User: What chemical problem does this site on a Chryseobacterium response regulator pose?

Expert: A binder, here a 73-residue minibinder, must cover hydrophobic helix and strand surfaces, satisfy exposed backbone groups and accommodate nearby acidic side chains. The structures and binding changes discussed are all computed predictions, not laboratory measurements.

Target: MSISIAIVEDEKNYNNALKKVIDYQNDMKVIAQFFDGNTALKKLPDFSPNVVMMDIQLQDILGIDIIEKLKKEMPTTQFILGTSFENDELILNPLKADAKRYYIERL

Starting binder: QPEEVTEEEVERYRRLAEEELRRAKEEGGIPVLPRPRSKIDLENPKTPAERRELEEFKVYLSNMIRYAKALAQ

This is the structural model for those sequences.
Amino acid sequence: MSISIAIVEDEKNYNNALKKVIDYQNDMKVIAQFFDGNTALKKLPDFSPNVVMMDIQLQDILGIDIIEKLKKEMPTTQFILGTSFENDELILNPLKADAKRYYIERL
Amino acid sequence: QPEEVTEEEVERYRRLAEEELRRAKEEGGIPVLPRPRSKIDLENPKTPAERRELEEFKVYLSNMIRYAKALAQ
């Protein structure tokens, strides 16, 4: 019934805060947290989450590389990349989101 | 310039989430969610502007997750 989420994010405070934001919603729950890419790569398949929130740049490996390796192993899991692009006006202004989305997709 | 996220902005973020998930599926790519600027403390926003940004992020994040789940089914 609840959407199950795993978080992969190496900044501990941000990872924990994301969990609280998600768990506040009545229809979803964080079932796993990973603080580095290599642990996530090894253990994510064991949790079978519906959705993975994957930070694009982890200290050890790129989130994109993890997703490409795991998509075949986890065909029903949906991955979402979190980015760290810092142009604040474009990131949170919906009228300007198209320009920002274009830059993100070219990563 | 509302300090709070309006119903119109909520619907706009809902549509943006849906569009991102649809675009990624059509192109074979991975959906992308921008982080809040400047790594705002999600638990303790310090200013009214940070509180508004946090609310916008929560709306966008939750809808991205919901649409991602819907597409898997």

User: Round 1 makes the binder edits P31E/K69S. Loop residue P31 hydrogen-bonds to the target's L81 backbone, and K69, in helix 2, lies against target I3 and N50. What happens?

Expert: Computed binding goes down. The pose shifts, and E31 adds a backbone bond to target F79, but S69 loses N50, perhaps through being too short.

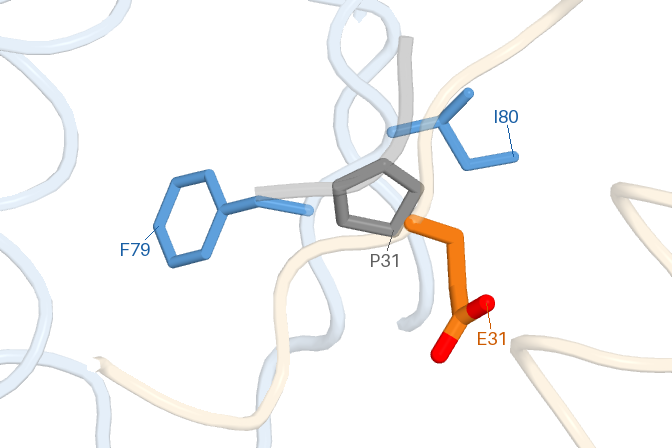
P31E near target F79 and I80, with old side chains gray, new ones orange and target residues blue. Here and below, any dashes link polar atoms that lie close in one sampled model; the text goes by what most predictions agree on, which may be fewer bonds.

User: Round 2 tries E9D/E20Q/R37K/E53L. In binder helix 1, E9 has no steady partner and E20 pairs with target R101. Loop residue R37 pairs with target D88, while E53, in helix 2, sits near that same acid.

Expert: The calculation favors this, making it the current lead. In a shifted pose, K37 forms salt bridges with target E9 and D55 and touches Y14. D9 and L53 meet target F85, while Q20 loses its partner. Better charge matching and aromatic burial probably contribute, though no edit is isolated.

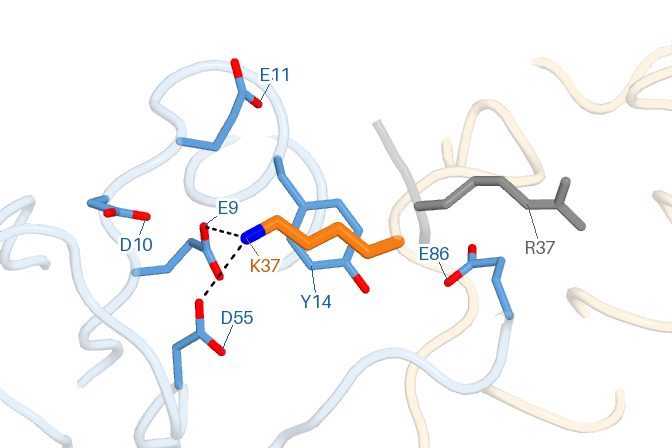
R37K near target E9, D55 and Y14, with the old binder overlaid on the new pose.

User: Round 3 reverts two of those with K37R/L53E, at the lysine bridging target E9 and D55 and the leucine against F85.

Expert: Computed binding falls sharply. The pose moves, R37 returns to target D88, and E53 finds no steady partner. At least one of K37 and L53 evidently matters.

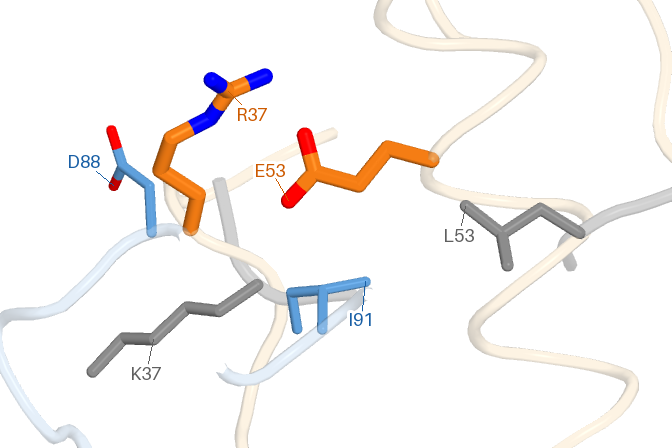
K37R/L53E near target D88 and I91, with the old binder overlaid on the new pose.

User: Round 4 is G29A/P36R/E43Y/R66K. In the binder's loops, G29 is free, P36 touches target F85, and E43 touches A17 and pairs with K20. R66, in helix 2, meets target D27 and M28.

Expert: These are strongly disfavored by the calculation. A29 stays free, and R36 and K66 keep their partners. Y43 bonds to the target's A17 backbone but gives up the salt bridge, a possible cost alongside lost backbone bonds to target T83 and F85.

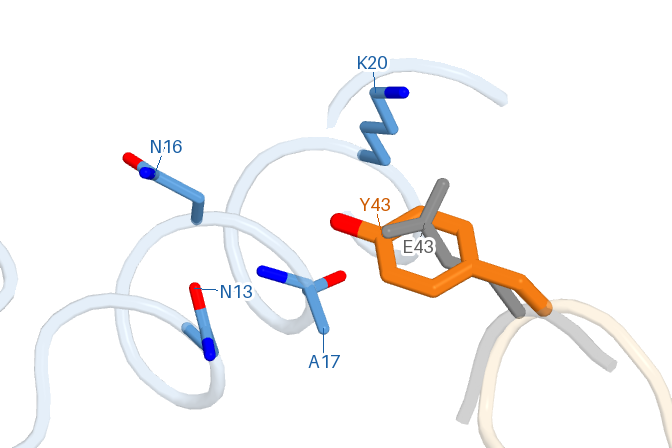
E43Y near target A17 and K20.

User: What about round 5, Y13F/A24K/K37R/L61R? In helix 1, Y13 touches target F85 and A24 is free. K37 holds its target acids, and L61, in helix 2, covers target I22 and M53.

Expert: The set is predicted to be very harmful. The pose shifts, F13 and K24 lack steady partners, and R37 only grazes target residues 84–86. R61 moves to target V21, plausibly because a charge suits the hydrophobic patch poorly.

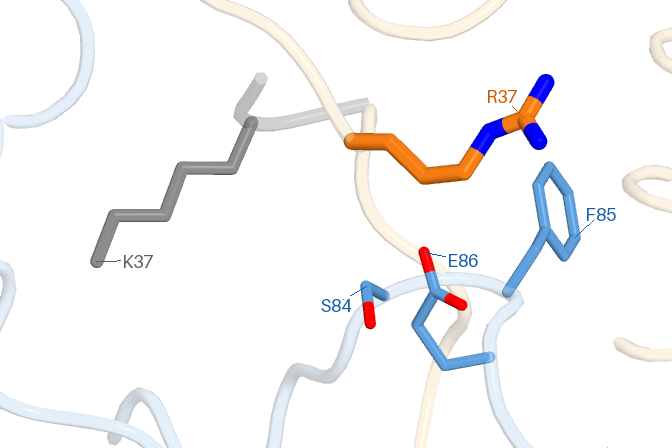
K37R near target S84, F85 and E86, with the old binder overlaid on the new pose.

User: Round 6 brings V32F/I65F. Strand residue V32 brushes target L81 and T83, and I65, in helix 2, nestles among target I3, I5, I22, M28, V51 and M53.

Expert: This is far inferior by the score. F32 rests on L81 and T83, while F65 trades I3 for I80. The rings may be too bulky, since binder K37 also leaves target E9.

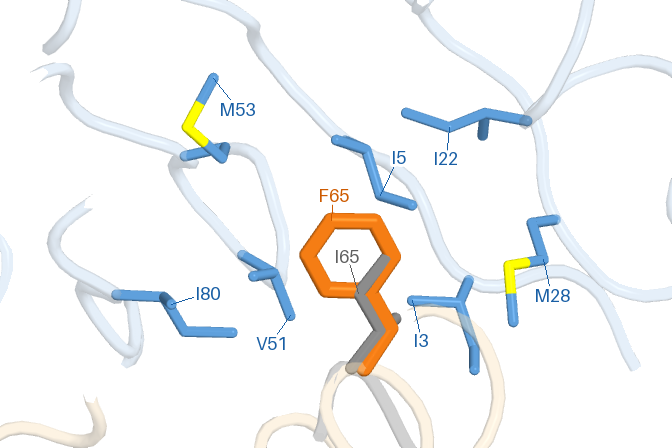
I65F among target I3, I5, I22, M28, V51, M53 and I80.

User: Round 7 is R12Y/G28E/K37L/E43F. R12, in helix 1, bonds to the target's F85 backbone and pairs with D88. Loop residue G28 is free, while K37 and E43 make their salt bridges.

Expert: Computed binding drops. Y12 hardly reaches target F85, E28 and L37 lack steady partners, and F43 merely lies against target A17 and K20. Removing three paired charges is the likely cost.

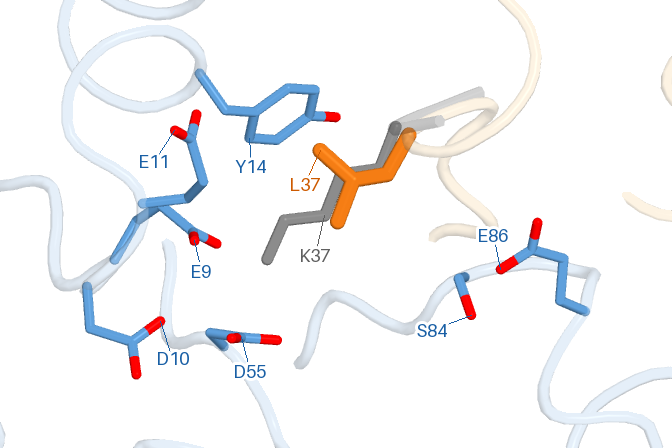
K37L near target E9, Y14 and D55.

User: And round 8, Y13M/G28I, replacing the tyrosine on target F85 and that free glycine?

Expert: The calculation heavily disfavors it. I28 reaches target I64, E68 and K71, but the pose shifts, M13 scarcely meets F85, and binder R12 loses its partners. The new patch may come at the expense of the old one.

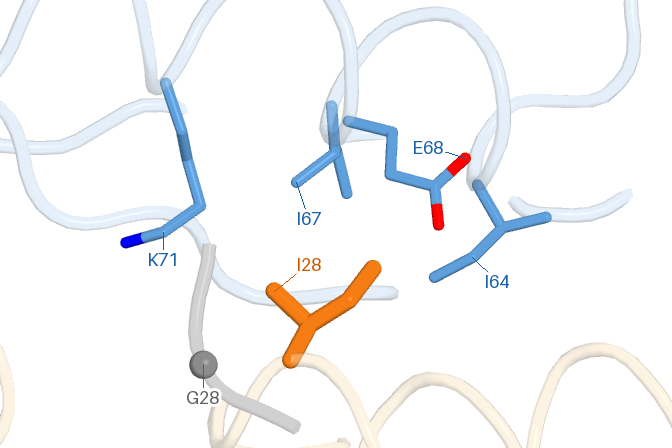
G28I near target I64, E68 and K71, with the old binder overlaid on the new pose.

User: Round 9 combines Y13F/E43L, at the binder's contacts with target F85 and with A17 and K20.

Expert: Computed binding goes down steeply. Both replacements keep their neighbors, but leucine cannot pair with K20. Either that or the missing tyrosine hydroxyl could be responsible.

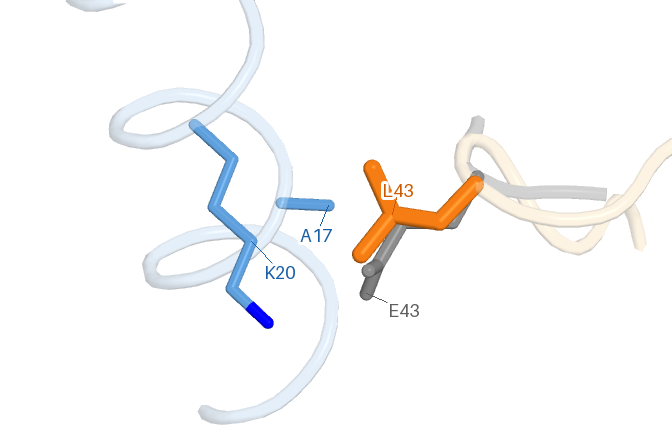
E43L beside target A17 and K20.

User: Round 10 tries P31Y/L33M/L42Y/A72S. P31 touches target I80 and bonds to the L81 backbone, and strand residue L33 bonds to the L81 and T83 backbones. Loop residue L42 covers target Y14 and A17, and terminal-loop A72 skims T76 and Q78.

Expert: The result is much inferior by the score. Y31 and S72 touch target Q78, while M33 and Y42 keep their partners. Binder K37 leaves target E9, but the local contacts don't explain the drop.

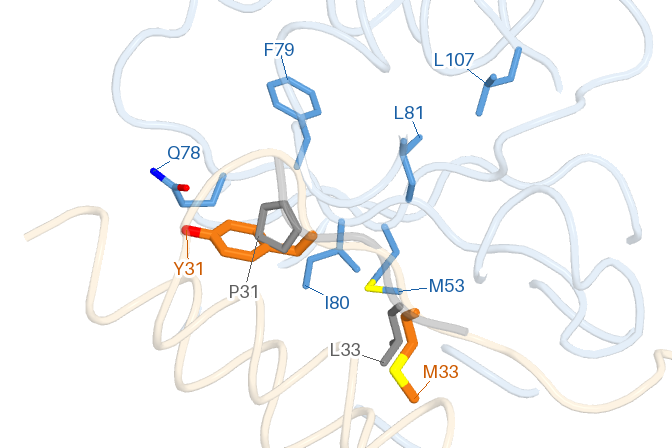
L33M/P31Y near target M53, Q78, I80 and L81.

User: Round 11 pairs just Y13F/K37R. Y13 lies on target F85, and K37 reaches target E9, D55 and Y14.

Expert: The pair is predicted to be harmful. F13 only brushes F85, and R37 turns to target E86. Arginine again misses the acidic pocket, suggesting that lysine fits it better.

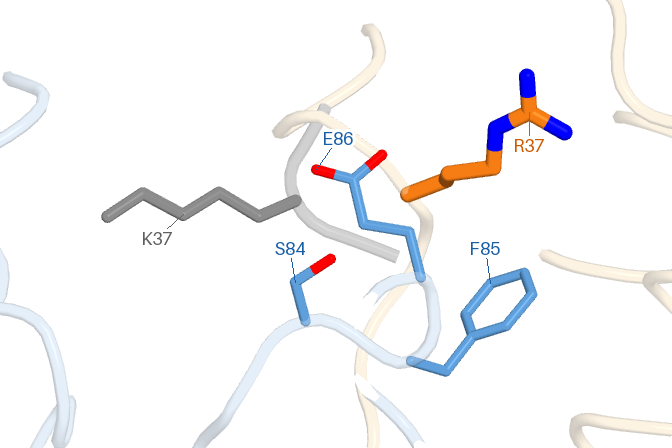
K37R near target S84, F85 and E86, with the old binder overlaid on the new pose.

User: Round 12 is Q20A/R23L, two helix 1 positions without steady partners.

Expert: Computed binding is essentially unchanged, so neither edit is kept. A20 grazes target I91 and L23 meets L92 and P94, apparently peripheral contacts.

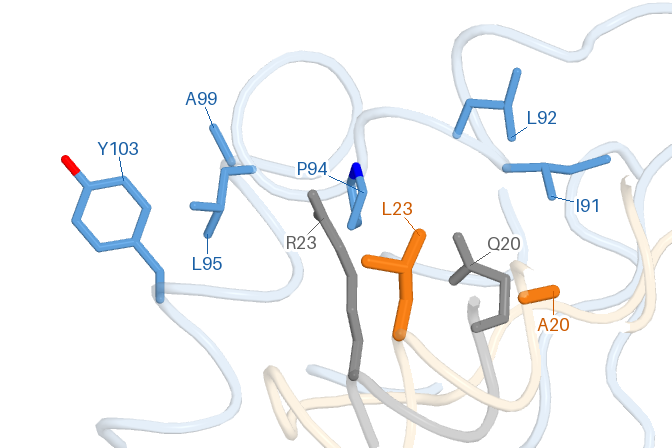
R23L/Q20A near target I91, L92 and P94.

User: And round 13, Q20A/G29D, where neither old residue steadily touches the target?

Expert: These are predicted to be harmless but no help, and the current lead stays. Neither replacement finds a partner, which probably explains the indifference.

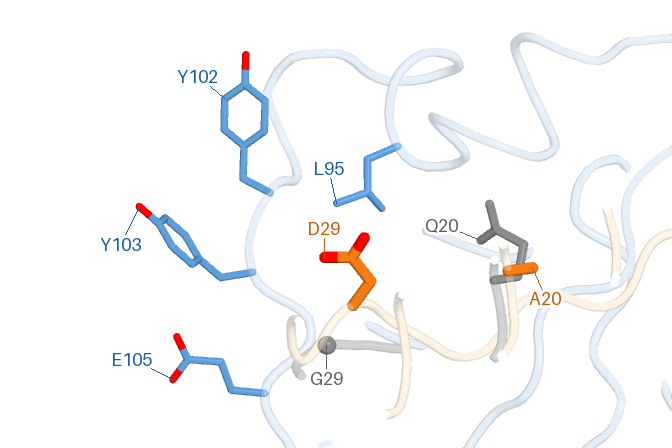
Q20A/G29D near target L95, Y102, Y103 and E105.

User: Round 14 makes S38K/Y67L. Loop residue S38 hydrogen-bonds to target E86, and Y67, in helix 2, has no steady contact.

Expert: Computed binding goes up, and this becomes the current lead. K38 touches target Y14 and forms salt bridges with E9, D10 and D55, while binder K37 moves to target E86. L67 stays free, so the added positive charge is the likelier cause, though it is not tested alone.

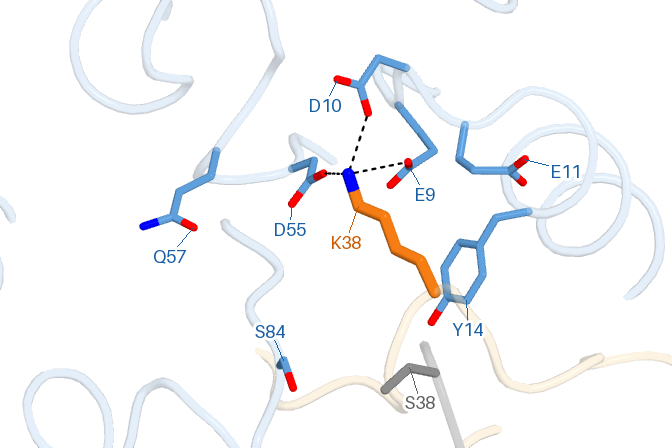
S38K near target E9, D10, Y14 and D55.

User: Round 15 tries L16M/T47S. L16, in helix 1, lies on target F85 and L92, and loop residue T47 is free.

Expert: The two designs are about level by the score, so the current lead stands. M16 keeps both partners and S47 has none, as suits conservative swaps.

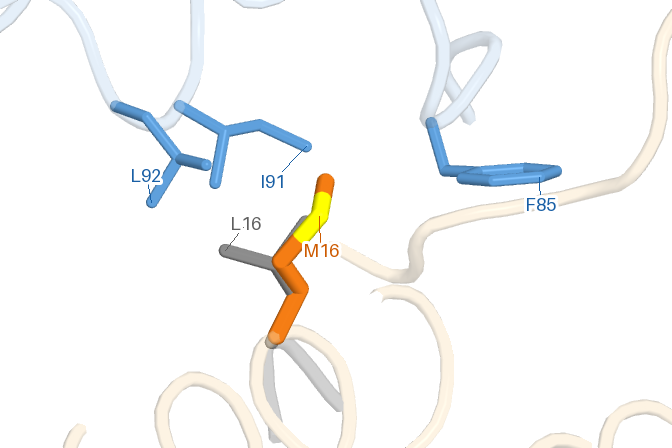
L16M beside target F85, I91 and L92.

User: Round 16 is L42W/L61I. L42 covers target Y14, A17 and L18, and L61 touches target I22.

Expert: The calculation strongly disfavors this. W42 trades L18 for V21, and I61 adds target V21 and M53. Binder D9 and R12 leave target F85, so the altered shapes may disturb seating elsewhere.

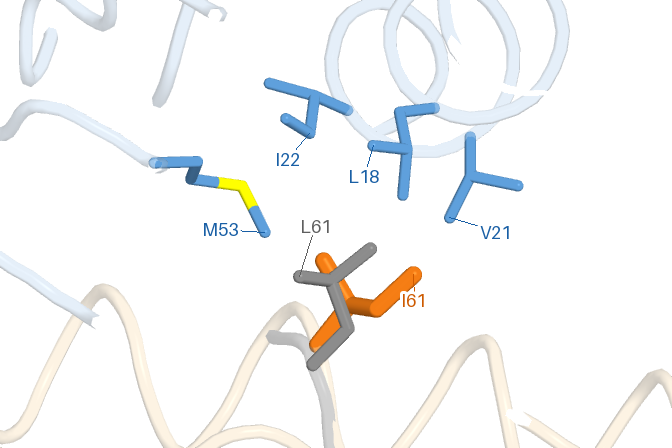
L61I among target L18, V21, I22 and M53.

User: Round 17 tries P31E/K38P, at the backbone bond to target L81 and the lysine among target E9, D10 and D55.

Expert: Computed binding plunges, and the binder adopts a different pose. E31 again adds target F79, while P38 retains only Y14. Losing the lysine's salt bridges probably matters, though P31E also featured in an earlier decline.

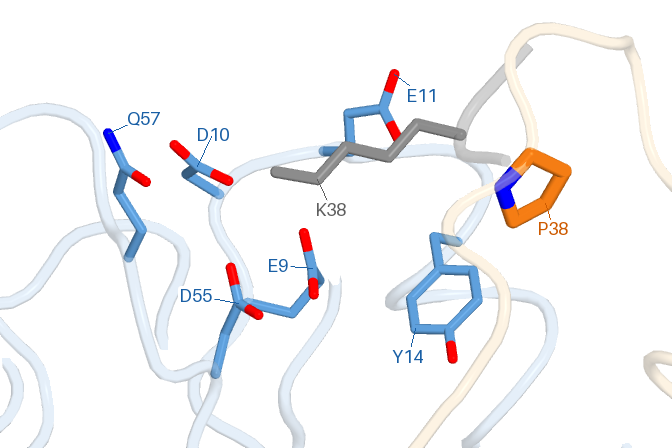
K38P near target E9, D10, Y14 and D55.

User: Which design comes out best?

Expert: The round 14 design, carrying E9D/E20Q/R37K/S38K/E53L/Y67L. It is far superior to the start by the score, with a confidently predicted interface.

Final binder: QPEEVTEEDVERYRRLAEEQLRRAKEEGGIPVLPRPKKKIDLENPKTPAERRLLEEFKVYLSNMIRLAKALAQ

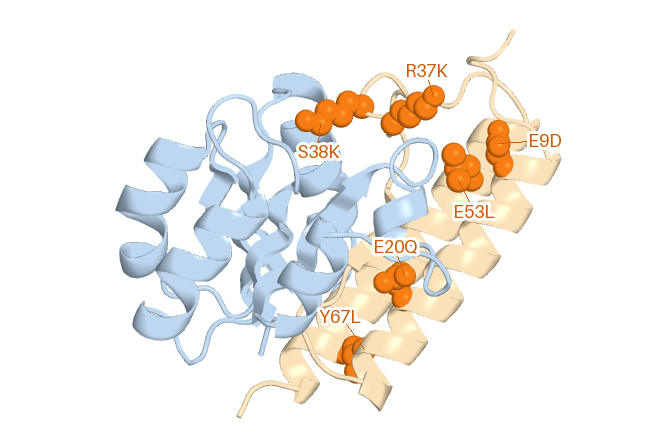
The final complex, target pale blue and binder pale orange, with side chains differing from the start as orange spheres.

User: So what does this target want from a binder?

Expert: The predictions favor lysines at binder 37 and 38, facing target E86 and the E9/D10/D55 pocket, with E43 opposite target K20. Binder residues 31–35 pair backbones with target L81, T83 and F85, and binder R12, Y13, L53 and a leucine or methionine at 16 surround the F85 ring. Aliphatic side chains at binder 42, 61 and 65 cover the target's hydrophobic face.

The calculation disfavors designs with arginine at binder 37, replacements for Y13 or E43, aromatic rings at 32, 42 or 65, or a charge at 61. These edits came in combinations, so individual blame remains uncertain.